Mutations in a minibinder against a MarR family transcriptional regulator

The target is a MarR family transcriptional regulator from Actinomycetes.

Target sequence: MTLTFGPQLVGQTEKTLQALLRQALDGTGLDERLWVTLRLANQPDDSTLRARVADLAQFGDADRLVTTLEQRELVANDAPTAAGQALLDSVLARSAELSGPIWTDIPNADAAAQALTELLTRARAALARTARARPAETSD

Starting binder sequence: SAEAERYARILRFRRRMAQEFPPEAQEELEDLFEEIEELIEELKSGNISEEEREELIELIEVLNQIMYSAIVFGWFFGPPAQ

Here is the predicted structure of the unmutated complex.
Amino acid sequence: MTLTFGPQLVGQTEKTLQALLRQALDGTGLDERLWVTLRLANQPDDSTLRARVADLAQFGDADRLVTTLEQRELVANDAPTAAGQALLDSVLARSAELSGPIWTDIPNADAAAQALTELLTRARAALARTARARPAETSD
Amino acid sequence: SAEAERYARILRFRRRMAQEFPPEAQEELEDLFEEIEELIEELKSGNISEEEREELIELIEVLNQIMYSAIVFGWFFGPPAQ
């Protein structure tokens, strides 16, 4: 049975994929924010890890997240330790196991991508119009 | 403006992070990068009212959250960059 293309299908798809991400982290001791922080540590950069977490991920608790990974000996000197790298590798392996089968051989994938791209274009245009159409606010 | 410079820095980091993705996945993000960049340039222009500035900031923040989600999905569900 095929669900109708529409907002319920799109929402269910996104939420189901989010649940798979959380399930891959189950048992690792990482929630999504800690995993993202550890993943950012695996990317060399001139800026500090705390700055990258605050700026790139826009997490308001960047110091707490980095400190947690340091205390767990998963990060040192703004980079993953051997244990941190092993944990990243295990999450990657688990994500590949969960994700590979669901994306393989989807029929009409190019047409679906075109339809979703058009939807995104229209939705982002509406978002921009709605944000800018607010009544003028009197300032000082 | 300090906010425009902060957003430009965030956009540069995210463009660099997206280079981890395969080319087709990078292309999927391209329209969003361009949209955010246009809004940042408008914010930098300085010829906007305080209300217009607040509207741009709110929109940029929403688009930044969308970009964060897209990058995280790419990391988790996509193959690593070659």

All structures and changes in binding described here are predictions, not measurements.

For the first candidate, carrying E50L, E51W, Y68F and F76H, the predicted binding verdict is unfavorable. In the binder's third helix, Phe76 lies against target Leu20, Leu21, Ala24, Trp35 and Ser95, whereas the more polar His76 retains only Leu21 and Trp35. Phe68 lacks the hydroxyl of tyrosine and loses the hydrogen bond to target Glu32. These losses plausibly outweigh the new contacts of Trp51 with target Arg134 and Pro135. The starting design remains the template, the best design so far.

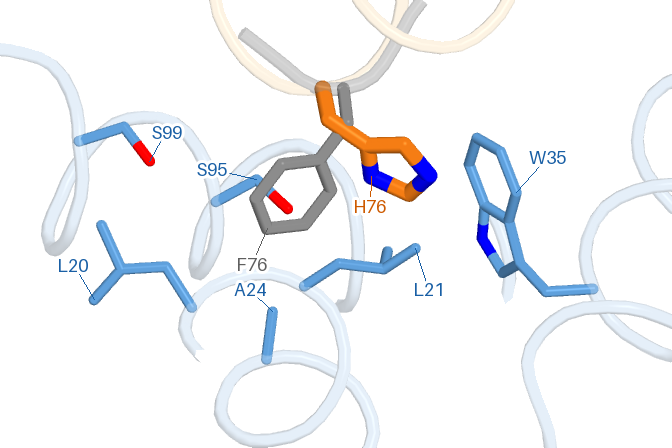
F76H near target Leu21, Trp35 and Ser95, with the old side chain gray, the new one orange and target residues blue. Throughout, dashed lines are the polar contacts of just the one model drawn; the description keeps to bonds found in a majority of the models.

Combining E20V, E51Y, F73M and F77R leaves a far weaker predicted binder. It cannot be placed reliably on the target, so its contacts are unknown. Possible causes include removing the salt bridge from Glu20 to target Arg39 and putting a charge where Phe77 meets the hydrophobic target residues Leu17, Leu20 and Trp103.

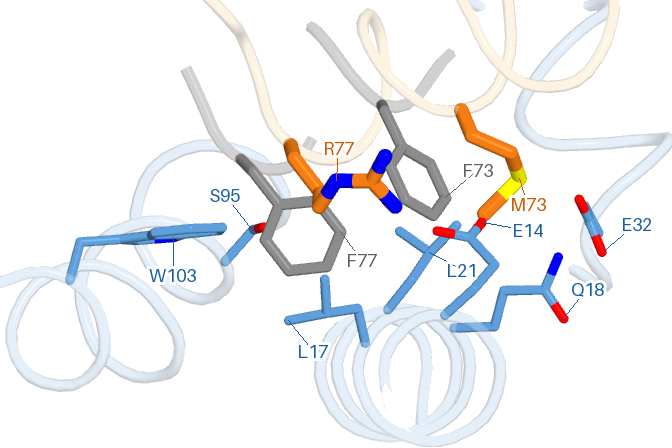
F77R and F73M with target Glu14, Leu17, Gln18 and Trp103.

The V72K candidate is predicted to bind less strongly than the template. Val72 only grazes the target, while Lys72 reaches target Gln18 and Leu21 and forms a salt bridge with Glu32. However, the binder shifts, breaking the salt bridges from Glu20 to target Arg39 and from Glu42 to target Arg132. The local gain appears to cost more elsewhere.

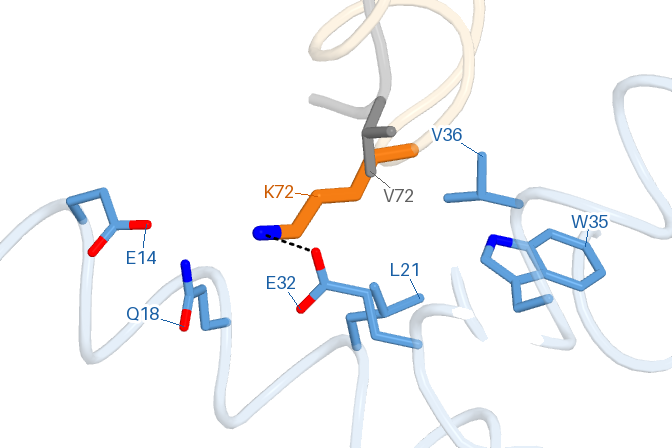
V72K with target Gln18, Leu21, Glu32 and Trp35.

For F13M, E35R, E58Q and F76L together, the computed verdict is strongly unfavorable. No dependable bound structure emerges. Leucine may underfill the site of Phe76, and Arg35 may be repelled by the nearby target Arg124, but neither effect is isolated.

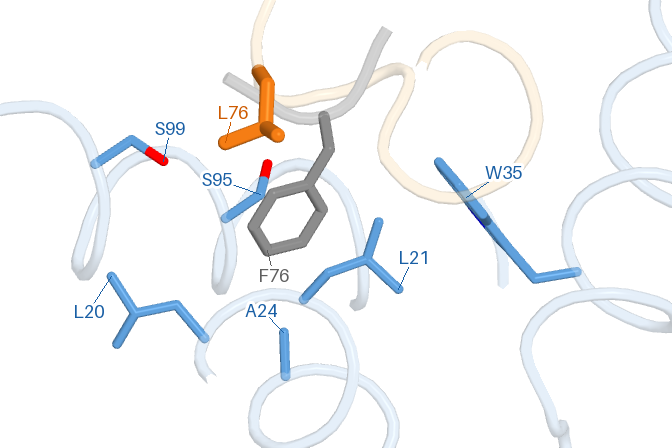
F76L laid onto the earlier design's pose, with target Leu20, Leu21 and Trp35.

The pair F73K and G74M yields a stronger predicted binder. Phe73 rests against target Glu14, Leu17 and Gln18; Lys73 trades this packing for a salt bridge to Glu14 and a hydrogen bond to Gln18. Binder position 74 has no persistent target contact before or after, although methionine favors a helix more than glycine does. Either mutation could be responsible, and both enter the template.

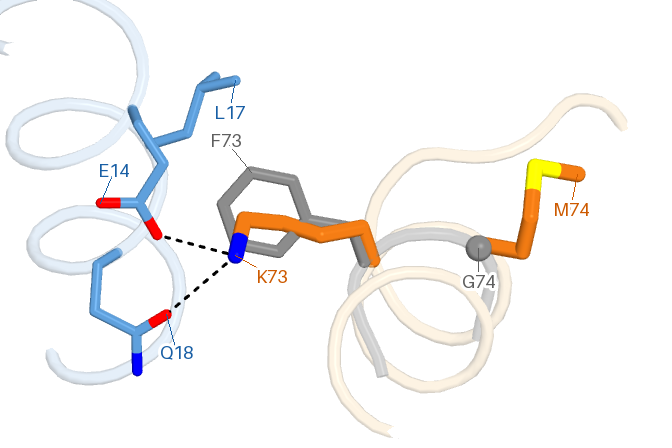
F73K and G74M with target Glu14, Leu17 and Gln18.

The F13V candidate is expected to bind about as strongly as the template. In the binder's first helix, Phe13 contacts target Asp45, Arg52 and Leu56, while the smaller Val13 keeps only Leu56. The ring's extra reach seems dispensable, and the template is unchanged.

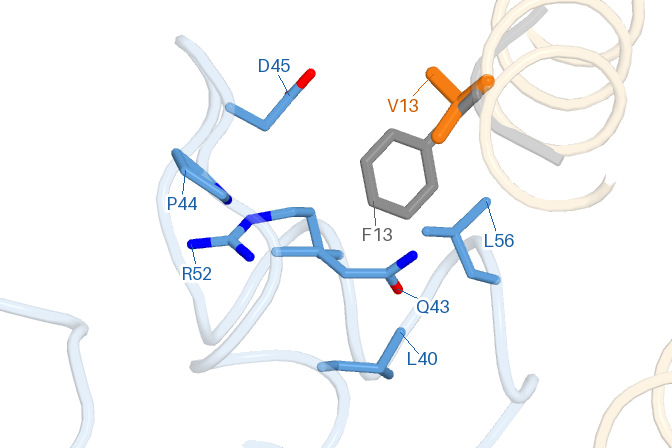
F13V with target Asp45, Arg52 and Leu56.

With I10L, F13N, E35K and F77Y, the predicted verdict is strongly unfavorable. Reversing the charge of Glu35, in the second helix, removes its salt bridge with target Arg124. Tyr77 gains a hydrogen bond to the backbone of target Leu17 but loses Leu20, Leu21 and Trp103, suggesting that a hydroxyl suits this nonpolar patch poorly. Binder Leu10 and Asn13 retain only target Leu56.

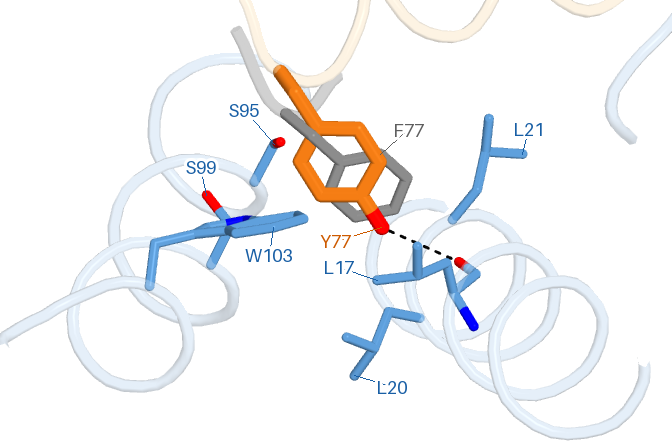
F77Y with target Leu17, Leu20, Leu21 and Trp103.

Introducing E20D and V72K leaves a weaker predicted binder. In the loop after the first helix, the shorter Asp20 hydrogen bonds to target Gln43 but gives up the salt bridge with Arg39. Lys72 again pairs with target Glu32, while the hydrogen bonds from Tyr68 to that glutamate and from Lys73 to target Gln18 disappear. The new lysine may be disturbing its neighbors.

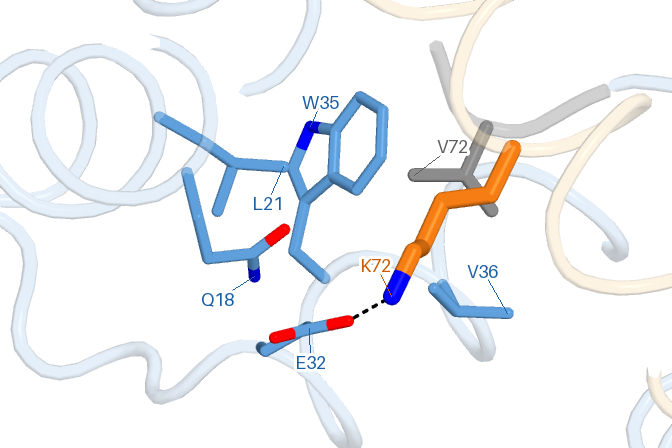
V72K with target Gln18, Glu32 and Val36.

The candidate with F13L, R14F, E55I and I66R is modelled as binding far less strongly than the template. Phe14 cannot replace the hydrogen bond from Arg14 to the backbone of target Leu56, and Leu13 no longer reaches target Asp45. Ile55 and Arg66 find new contacts, but Leu32 parts from target Arg124 and Leu59 from target Ala131. The decline cannot be assigned to any one mutation.

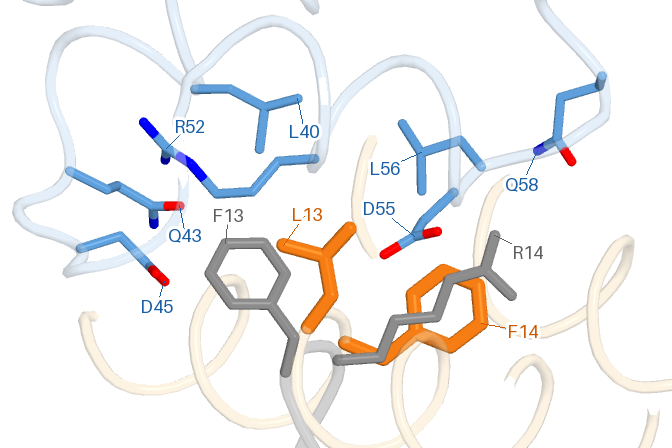
F13L and R14F with target Asp45, Arg52 and Leu56.

For F13V, E20D, V72K and K73F together, the computed verdict is favorable. The restored Phe73 lies against target Glu14, Leu17 and Gln18, and Lys72 bonds with target Glu32 and Gln18. Asp20 now engages both target Arg39 and Gln43, while Val13 keeps target Leu56. Mutations that did not help earlier thus belong to a better combination. One reading is that Lys72 needs both Met74 and an uncharged neighbor at position 73. All four mutations join the template.

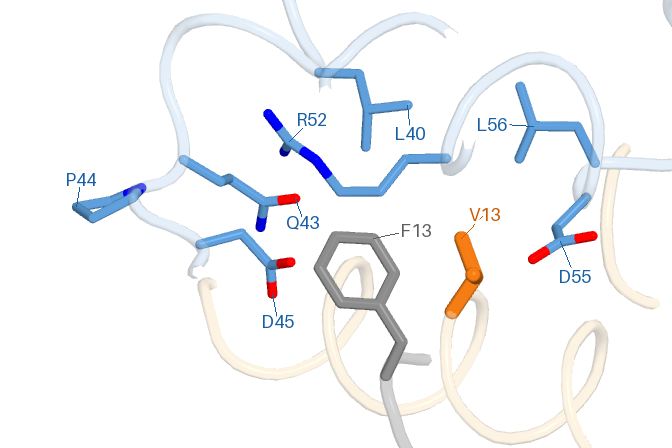
F13V with target Asp45, Arg52, Asp55 and Leu56.

F73L gives a weaker predicted binder. Leu73 only brushes target Leu17 and Gln18 and loses Glu14, suggesting that a branched aliphatic chain cannot cover this surface as the flat ring does.

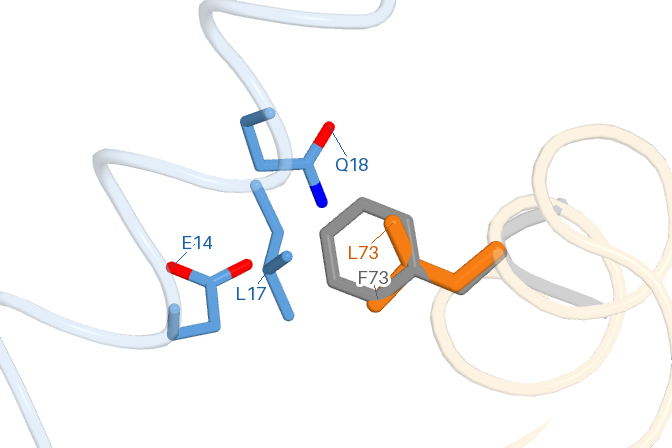
F73L with target Glu14, Leu17 and Gln18.

The F73M candidate is predicted to bind less strongly than the template. Met73 keeps target Leu17 but loses Glu14 and Gln18, and Phe76 separates from target Val91. Hydrophobicity alone appears insufficient to replace the ring.

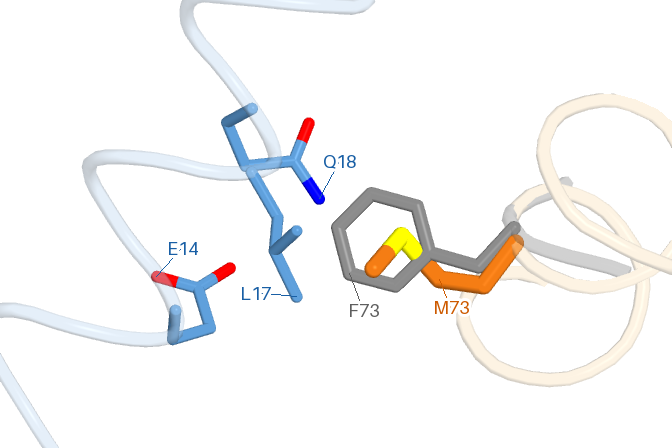
F73M with target Glu14, Leu17 and Gln18.

For R14Y, the predicted verdict is favorable. Tyr14 stays against target Leu56 but gives up arginine's hydrogen bond to its backbone, while Met17 gains contact with target Leu40. The first helix may settle better against these leucines. Phe14 appeared in a much poorer candidate, but alongside other mutations, so the role of the hydroxyl is unresolved. Tyr14 is carried forward.

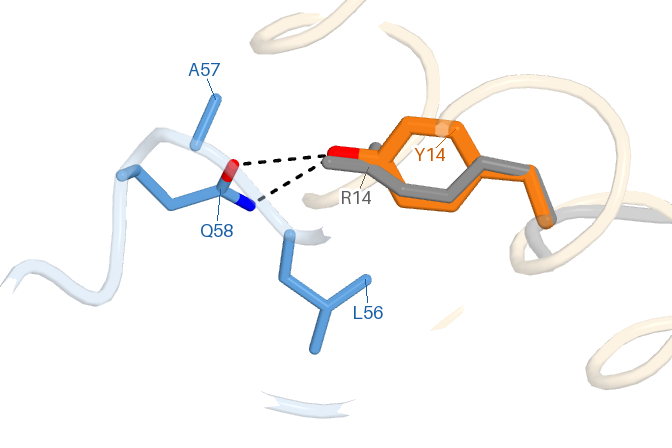
R14Y with target Leu56, Ala57 and Gln58.

M74G leaves a far weaker predicted binder. Neither residue makes lasting contact with the target, yet the binder shifts, losing the salt bridge from Asp20 to target Arg39 and the backbone hydrogen bonds from Arg16 and Met17 to target Gln43. Direct contacts at position 74 do not explain this; flexible glycine may loosen the third helix. The earlier V72K candidate that retained Gly74 also shifted.

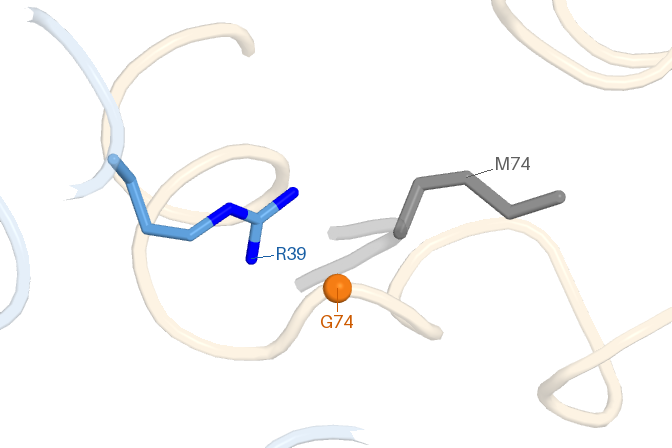
M74G with target Arg39, the old binder laid onto the new pose.

The candidate with Y14R, R16L, Q19E and F73M is expected to bind about as strongly as the template. Arg14 regains its hydrogen bond to the backbone of target Leu56, and Met73 again holds only target Leu17. Leu16 sacrifices a salt bridge with target Asp45 but removes a positive charge near target Arg52. That relief, or new packing elsewhere, may offset the individually unfavorable changes at positions 14 and 73. The template is retained.

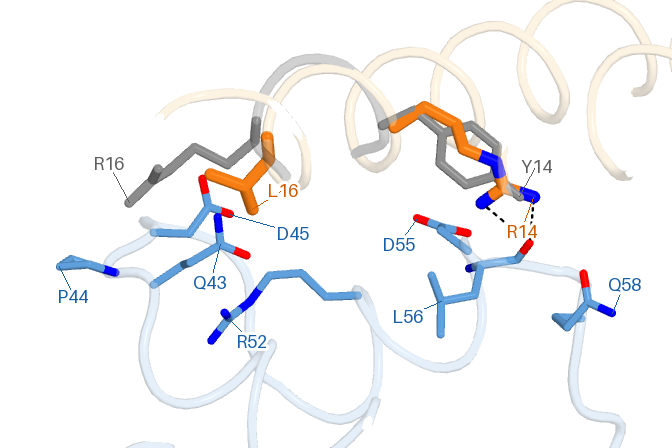
R16L and Y14R with target Asp45, Arg52 and Leu56.

For M67A, the computed verdict is neutral. Neither Met67 nor Ala67 steadily touches the target, and both suit a helix, which may explain the tolerance. The mutation is not adopted.

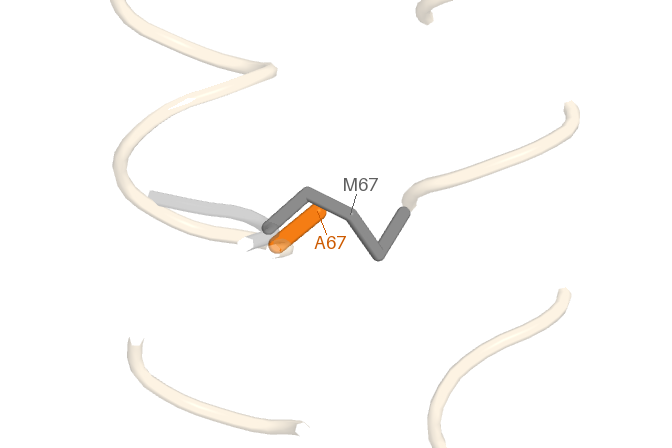
M67A, with no target residue close enough to be drawn.

The best design overall carries F13V, R14Y, E20D, V72K and G74M. It is predicted to bind far better than the starting design, with a confidently modelled interface.

Final binder sequence: SAEAERYARILRVYRRMAQDFPPEAQEELEDLFEEIEELIEELKSGNISEEEREELIELIEVLNQIMYSAIKFMWFFGPPAQ

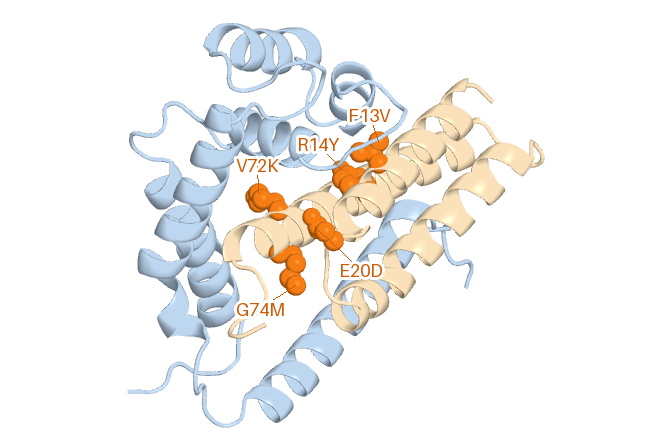
The whole final complex, with the target pale blue, the binder pale orange and side chains that differ from the start as orange spheres.

Against this target, the predictions favor an aromatic third helix. Phe76 and Phe77 cover the hydrophobic surface around target Leu20, Phe73 spans target Glu14, Leu17 and Gln18, and Trp75 meets target Trp35, Arg39 and Leu40. Tyr68 hydrogen bonds to target Glu32, which also accepts Lys72, although that lysine is favored only in a combination including Phe73 and Met74. In the first helix, Val13, Tyr14 and Met17 supply nonpolar surface around target Leu56. Acidic side chains at binder positions 20, 35, 42, 51 and 55 complement target Arg39, Arg124, Arg132 and Arg134, while Arg9 pairs with target Asp55. The predictions disfavor glycine at position 74 and leucine or methionine as a lone replacement for Phe73. Less certainly, because the evidence comes from combined mutations, they also disfavor replacing Phe76 or Phe77 or placing a positive charge at binder position 35.